Designing a minibinder against a Macro domain-containing protein from Myxococcota

Target sequence: MPTLFTKGDLFNEPGISAFAHGCDCAGGMSAGVAAAFKKRWPRMFEEYAVRCQDGRFKLGDVFVWNEGKETVFNLAIQEHWKKKAKYPALVTALEKMLPLAEAAGIETIGLPRIGAGLGGLDFPRVKRILTDVAAGSRVALVVFDQYIRKAPPAAT

Starting binder sequence: RRSIANLSDRDVRRYLKVFRLALRLAKRGDDFGHYEREFRKHLGFNPEQFREFRRVMKRKIRELER

Folding the sequences together gives this model.
């Protein structure tokens, strides 16, 4: 499927109930977009933190969380929140994620700007990676800029 | 021959879902021309084949809105 890149609120797009984001392996889901995932799924964070503490979440791993009608793919792309994310870990995690999503009947996955910003990856390169990995999958990736909670439109 | 006629009904439904999403995002200020280029590249369609694909997608969207 093609990958779409847009601006908007990842958590407020009609028809998107599956999400993915980049995580460190040290339990540091506390800043930027990661804090929004922790706030939305606090039980997911608790399990993520246990996996990190136990050494069960390493670069290239995927931790899948299901809650109600929502699915979250936690992608291990960063060893520690003080270190840069790694392109090989991102590719490996995406290649694990897509078959899992297909098996679950998931057709779209919403993502933030994974690995960019604090992760230190070049976003143009991340865009190419996402597009190339998803091209052979029946899953469509939709990448959102996490810039603002949506306000009501001025013209109603 | 590669065209929308050679896509399975399941693939057409998947492409329709993503195409509808792309249209909705474009109405909110994104460049739909960029999404069309991504679709064309992904499908491997020439301009004529892609015009046929787009026509069918828009027709199916109108059918869903009734």
């Amino acid at each position: 499927m093609p990958t779409l890149f847009t601006k908007g609120d990842l958590f407020n797009e009609p028809g998107i109930s599956a999400f993915a984001h980049g995580c460190d392996c040290a339990g540091g889901m506390s800043a930027g977009v990661a804090a929004a995932f922790k706030k939305r799924w606090p039980r997911m964070f608790e399990e993520y933190a246990v996996r990190c503490q136990d050494g069960r979440f390493k670069l290239g791993d995927v931790f899948v969380w299901n809650e109600g009608k929502e699915t979250v793919f936690n992608l291990a792309i960063q060893e520690h929140w003080k270190k840069k994310a790694k392109y090989p870990a991102l590719v490996t995690a995406l290649e694990k994620m897509l078959p899992l999503a297909e098996a679950a009947g998931i057709e779209t996955i919403g993502l933030p700007r994974i690995g960019a910003g604090l992760g230190g990856l070049d976003f143009p390169r991340v865009k190419r990676i996402l597009t190339d990995v998803a091209a052979g999958s029946r899953v469509a990736l939709v990448v959102f800029d996490q810039y603002i909670r949506k306000a009501p439109p001025a013209a109603t | 021959r590669r065209s929308i006629a050679n896509l399975s009904d399941r693939d057409v439904r998947r492409y329709l879902k993503v195409f509808r999403l792309a249209l909705r995002l474009a109405k909110r200020g994104d460049d739909f021309g960029h999404y069309e280029r991504e679709f064309r590249k992904h499908l491997g369609f020439n301009p004529e084949q892609f015009r046929e694909f787009r026509r069918v997608m828009k027709r199916k969207i109108r059918e869903l809105e009734r």

All structures and binding outcomes here are computed predictions, and none has been measured in an experiment.

1. What happens when the starting binder receives L21H+E38L, one mutation in helix 1 and one in helix 2? It is predicted to bind worse. The binder's Leu21 rests against the target's Leu4, whereas His21 lies against the target's Ile16 and Glu13 and hydrogen-bonds to the glutamate. Binder position 38 only grazes the target as either Glu or Leu. The new hydrogen bond may not repay the loss of a hydrophobic contact, though the two mutations cannot be separated. The starting design remains the parent sequence.

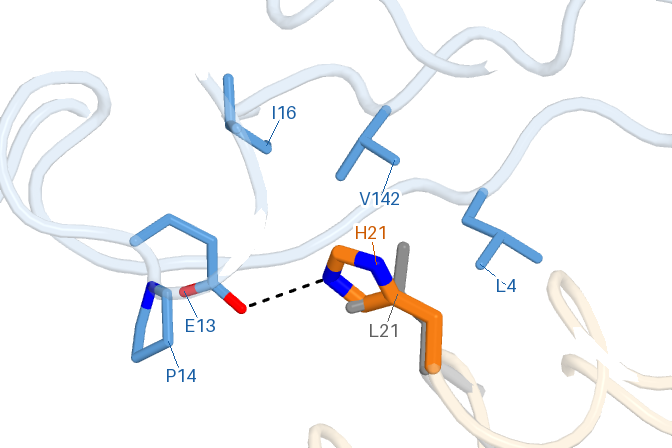
L21H is shown near the target's Leu4, Glu13 and Ile16, with the old side chain gray, the new one orange and target residues blue. In every panel, a dashed line is a polar contact in that particular model; the text counts only contacts that most of the models share.

2. How does R24L+L25M, at neighboring positions in helix 1, compare? Predicted affinity is lower, and neither mutation is kept. The binder's Arg24 forms a salt bridge with the target's Glu13 and a hydrogen bond to the backbone of its Pro14. Leucine can do neither and makes no lasting contact. Met25 keeps the old leucine's contact with target Thr6 and also reaches Glu13 and Val142, while binder Leu21 leaves target Leu4. Losing the arginine's polar interactions is a plausible cost.

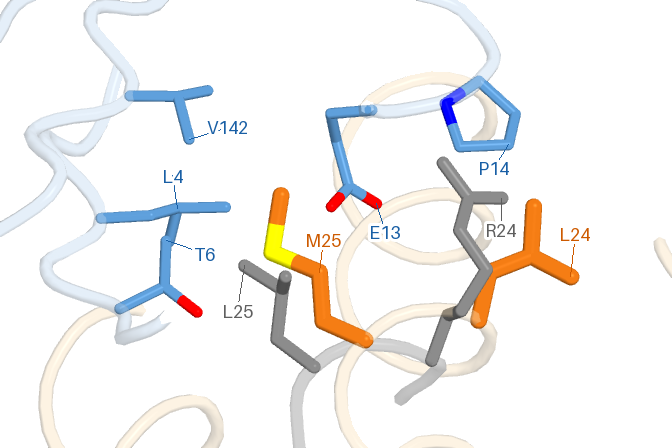
R24L and L25M are shown with the target's Thr6, Glu13, Pro14 and Val142.

3. What about L25K+H42D, which places a charge in each of the first two helices? This design is predicted to bind better and becomes the parent sequence. Lys25 still lies against the target's Thr6, but adds a salt bridge to Glu13 and a hydrogen bond to the backbone of Lys7. Lysine suits such a spot, with a hydrocarbon stem for packing and a charged tip for polar partners. Asp42 gives up the histidine's contact with target Ala135, stays against Met1 and Pro2, and hydrogen-bonds to the Met1 backbone. Meanwhile, the binder's Arg28 loses its bridge to Glu13, and its Leu21 shifts from target Leu4 to Ile16. Either mutation, or both, could account for the gain.

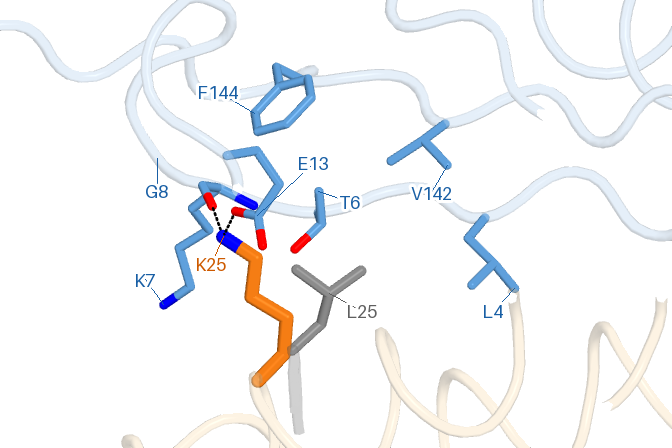
L25K is shown with the target's Thr6, Lys7 and Glu13.

4. Where does R24Y+E38V take this design? Predicted affinity decreases, so the parent sequence stands. Tyr24 lies against the target's Pro14 as the arginine does, but lacks its backbone hydrogen bond and its salt bridge to Glu13. The binder's Glu38 rests on target Leu4 and Phe5 in the parent sequence, whereas the shorter valine only brushes the surface. Binder Asp42 also loses its hydrogen bond. As in trial 2, a missing positive charge at position 24 is a reasonable suspect.

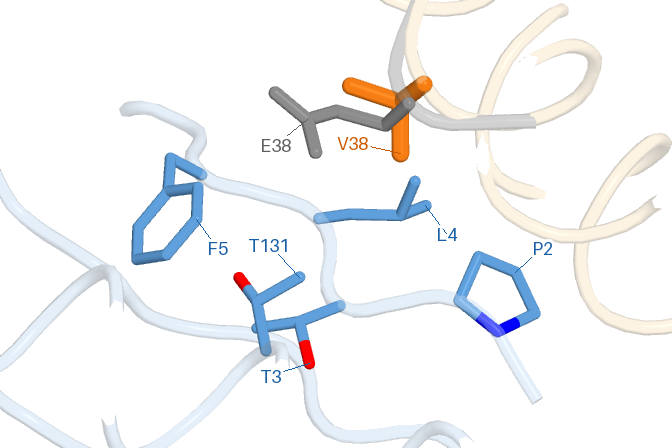
E38V is shown with the target's Pro2, Thr3, Leu4 and Phe5.

5. What follows from K25D+D42F? The variant is expected to be a much weaker binder and is dropped. It has no reliable modelled position on the target, so any explanation rests on the old contacts. Aspartate at 25 would put a negative charge where lysine pairs with the target's Glu13. Phenylalanine at 42 would put a bulky ring beside target Met1, with no side-chain group to hydrogen-bond to its backbone.

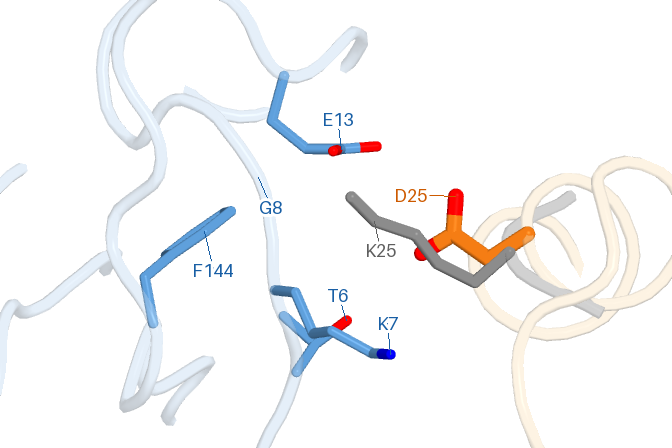
K25D is shown near the target's Thr6, Lys7 and Glu13, with the variant laid onto the earlier design's pose.

6. How does the binder respond to K25R+H34Q+E38A+D42T? It is predicted to bind worse, and the parent sequence is unchanged. Arg25 preserves the lysine's links to the target's Lys7 and Glu13 and adds a hydrogen bond to Thr6. Gln34 bonds to the backbone of target Phe5 just as histidine does. Ala38, however, scarcely reaches the target, and Thr42 sits against Met1 and Pro2 without the aspartate's hydrogen bond. Binder Arg24 and Tyr35 also lose some packing. These losses may add up, but no single mutation can be blamed.

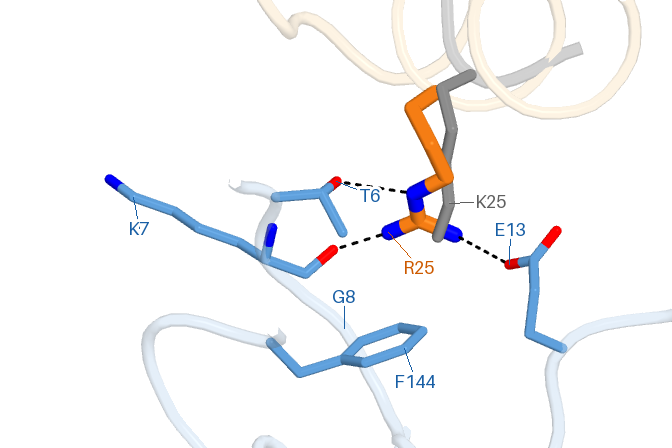
K25R is shown with the target's Thr6, Lys7 and Glu13.

7. What does E38A+R54Y, in helices 2 and 3, do? Predicted affinity increases, making this the new parent sequence. Ala38 gives up the glutamate's packing on target Leu4 and Phe5, and position 54 has no persistent target contact before or after. Elsewhere, binder Arg14 gains a salt bridge to target Glu107, and binder Leu21 comes against Glu13. The mutated residues' own contacts do not explain the result, so the effect may be indirect. Evidently the packing of Glu38 is dispensable.

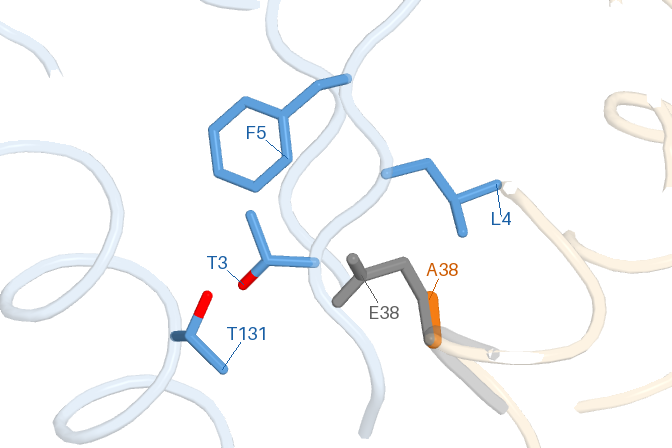
E38A is shown with the target's Thr3, Leu4 and Phe5.

8. And R14L+L21H, both in helix 1? Predicted affinity is far lower, and the pair is discarded. Leu14 touches the target's Met1 and Glu107 but cannot form the arginine's salt bridge. It also removes a positive charge from beside target Arg138, which brings no net benefit here. His21 again hydrogen-bonds to target Glu13 and stays against Val142, but loses the leucine's contact with Ile16. Both histidine variants fare badly, hinting that position 21 prefers a nonpolar side chain, although each carries a second mutation.

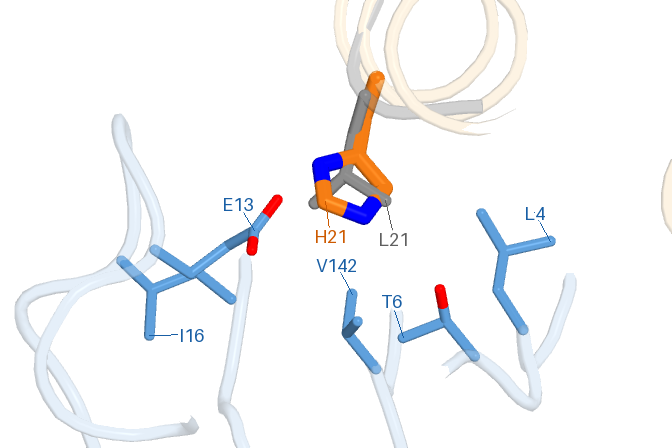
L21H is shown with the target's Glu13, Ile16 and Val142.

9. What is the effect of Y35F+D42L in helix 2? The design is predicted to bind much worse, so the parent sequence holds. Phe35 keeps the ring against the target's Leu4 and Thr6 but lacks the hydroxyl that bonds to Thr6. Leu42 covers target Met1 and Pro2 and reaches Ala135, at the price of the hydrogen bond to the Met1 backbone. Both mutations remove a polar interaction, and this trial alone cannot tell which matters more.

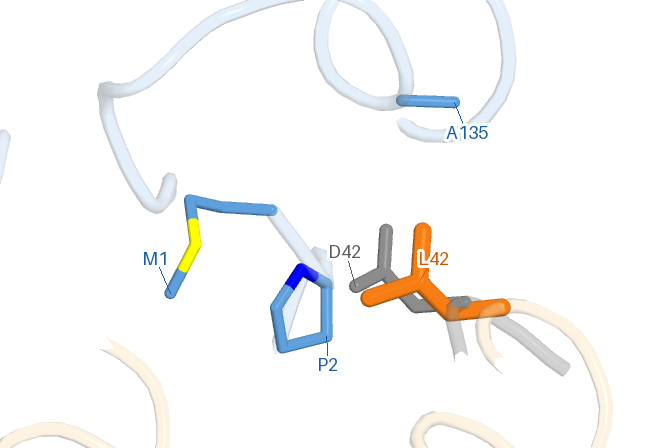
D42L is shown with the target's Met1, Pro2 and Ala135.

10. How does Y15W+V18A, enlarging one side chain of helix 1 and shrinking another, turn out? It is expected to hurt greatly and is not kept. Trp15 lies on the target's Met1 and Pro2, as tyrosine does. Val18 fits against target Leu4 and Ala140, but alanine only just reaches Leu4. Binder Phe39 gains contact with Leu4, while binder Asp30 loses its hydrogen bond to Thr6. A gap in the hydrophobic packing could explain the decline, as could the bulk of tryptophan.

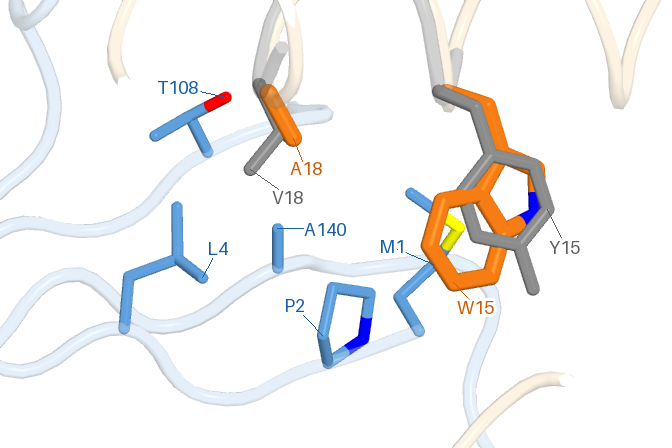
Y15W and V18A are shown with the target's Met1, Pro2, Leu4 and Ala140.

11. What comes of replacing two lysines in helix 1 with K17P+K25H? Predicted affinity is about the same, and the parent sequence is retained. Pro17 loses the salt bridge to the target's Glu107 and hardly touches the surface. His25 keeps the bond to the backbone of target Lys7 and exchanges the Glu13 salt bridge for hydrogen bonds to Glu13 and Thr6. Position 25 may therefore need a hydrogen-bond donor more than a full charge. Proline usually disturbs a helix, so its tolerance is surprising, and opposing effects may be cancelling.

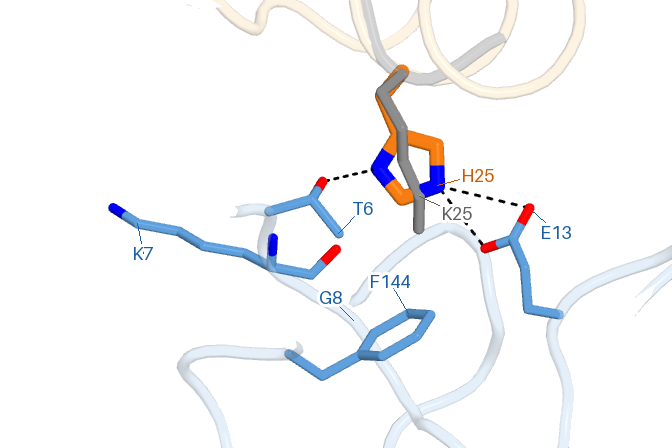
K25H is shown with the target's Thr6, Lys7 and Glu13.

12. How does R28Q+D30E+Y35F+F45M fare? This variant is expected to be a stronger binder, and all its mutations enter the parent sequence. Glu30, in the loop after helix 1, is one carbon longer than aspartate. It keeps the hydrogen bond to the target's Thr6, settles against Thr6 and Lys7, and bonds to the Lys7 backbone. Phe35 again packs on target Leu4 and Thr6 without a hydrogen bond, and positions 28 and 45 stay clear of the target. Binder Val18 loses its packing and His34 its backbone bond, so the longer reach of Glu30 is an attractive but unproven explanation. The presence of Y35F here points toward D42L as the trouble in trial 9, though the surroundings differ.

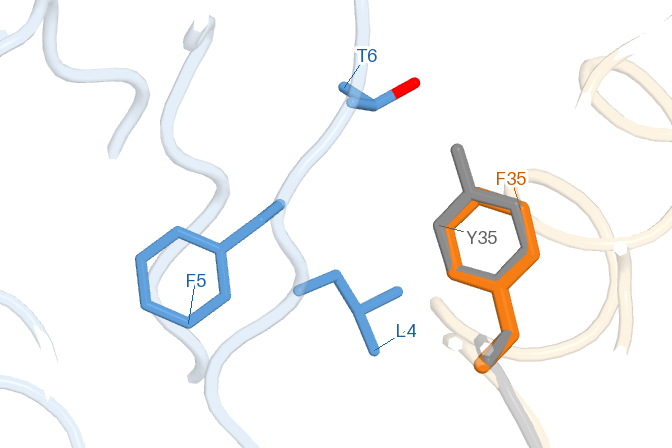
Y35F is shown with the target's Leu4, Phe5 and Thr6.

13. What does R10E+L16A in helix 1 bring? Predicted affinity is higher, and this becomes the parent sequence. Arg10 sits near the target's positive Arg138, while Glu10 sits near its negative Glu107, so one like-charge pairing replaces another. Position 16 has no lasting target contact either way. Binder Val18 regains target Leu4 and Ala140, binder Arg14 packs against Glu107, and binder Lys41 leaves Thr131. Helix 1 may be better seated, but the contacts give no clear cause.

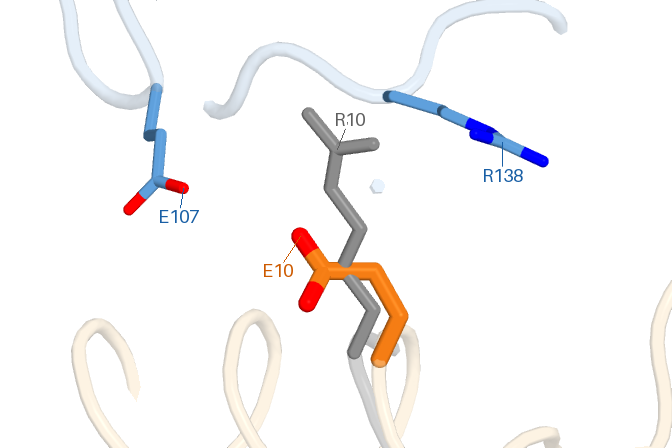
R10E is shown with the target's Glu107 and Arg138.

14. What about R2S+R13M+L21Q+R24M? Predicted affinity decreases sharply, and the parent sequence stays. Ser2 removes a positive charge near the target's Arg138, but Met13 forfeits a salt bridge to Glu107. Met24 keeps only the packing on target Pro14, losing the backbone bond and the bridge to Glu13. Gln21 hydrogen-bonds to Glu13 and the Pro14 backbone, yet abandons target Ile16 and Val142. The result fits the earlier trials at positions 21 and 24, without isolating either.

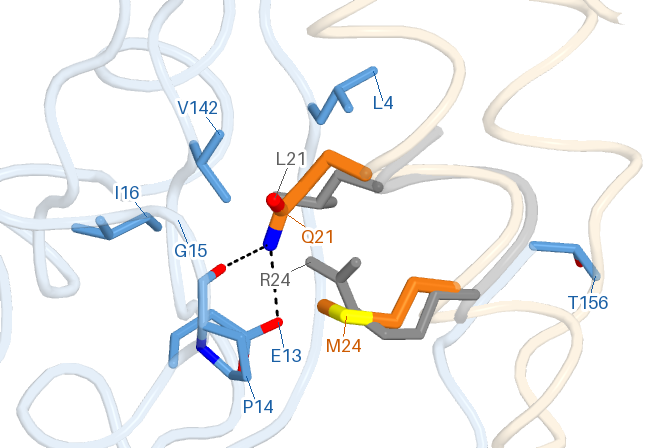
L21Q and R24M are shown with the target's Glu13, Pro14, Ile16 and Val142.

15. Where does R2I+Y15L leave the design? It is predicted to bind about as well as the parent sequence, which is kept. Ile2 removes the like-charge pairing with target Arg138 and merely grazes Met1. Leu15 covers the target's Met1 and Pro2 as tyrosine does, and binder Arg14 gains a hydrogen bond to the Arg138 backbone. Position 15 seems not to require an aromatic ring.

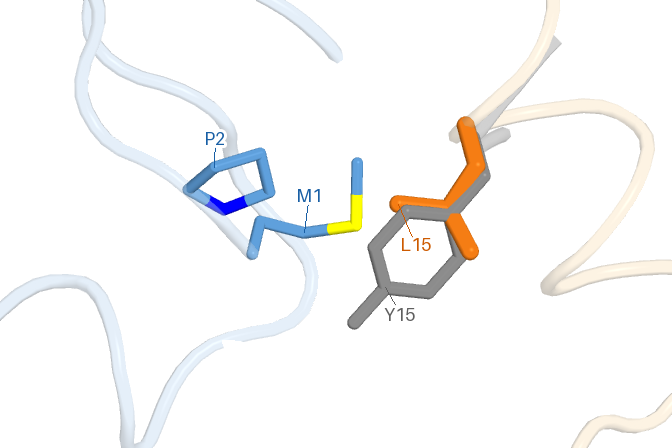
Y15L is shown with the target's Met1 and Pro2.

16. What happens with K25G+E30P, in helix 1 and the loop that follows? The variant is predicted to bind far worse and is set aside. No dependable placement on the target emerges. Glycine and proline cannot supply the side-chain bonds that Lys25 and Glu30 make around the target's Thr6, Lys7 and Glu13. Glycine also tends to loosen a helix and proline restricts a loop, so the local shape may suffer too.

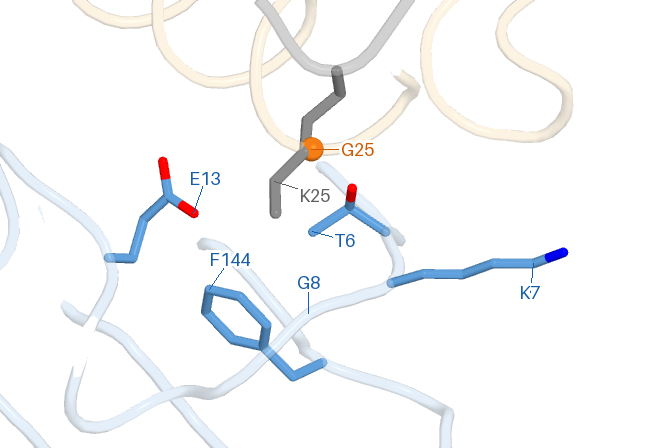
K25G is shown with the target's Thr6, Lys7 and Glu13.

The best design overall comes from trial 13 and carries L25K+H42D, E38A+R54Y, R28Q+D30E+Y35F+F45M and R10E+L16A. It is predicted to bind far better than the starting design, with a confidently modelled interface.

Final binder sequence: RRSIANLSDEDVRRYAKVFRLALRKAKQGEDFGHFERAFRKDLGMNPEQFREFYRVMKRKIRELER

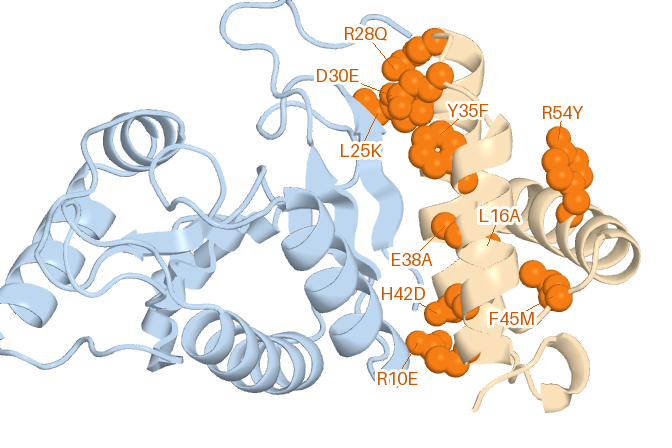
The final complex is shown with the target pale blue, the binder pale orange and the side chains that differ from the start as orange spheres.

What does this target want from a binder? Since every trial changes several residues, the preferences are inferences. The predictions favor a hydrophobic center: binder Val18 on target Leu4 and Ala140, Leu21 on Ile16 and Val142, and Phe35 and Phe39 against Leu4. Tyrosine or leucine at binder position 15 covers target Met1 and Pro2.

Around that center, they favor polar side chains with matching partners. The target's Glu13 takes an arginine at binder position 24 and a donor at 25, where lysine is carried forward and histidine appears tolerated. Binder Glu30 reaches target Thr6 and the Lys7 backbone. Binder Arg13, Arg14 and Lys17 pair with target Glu107, though the lysine seems dispensable. Aspartate is favored at binder position 42, beside target Met1 and Pro2, even though its hydrogen bond is absent from the final model.

The predictions argue against polar residues at binder position 21, uncharged ones at 24, aspartate or glycine at 25, and large hydrophobic ones at 42. They also counsel caution over alanine at 18, proline at 30, and removing the arginines that face the target's Glu107.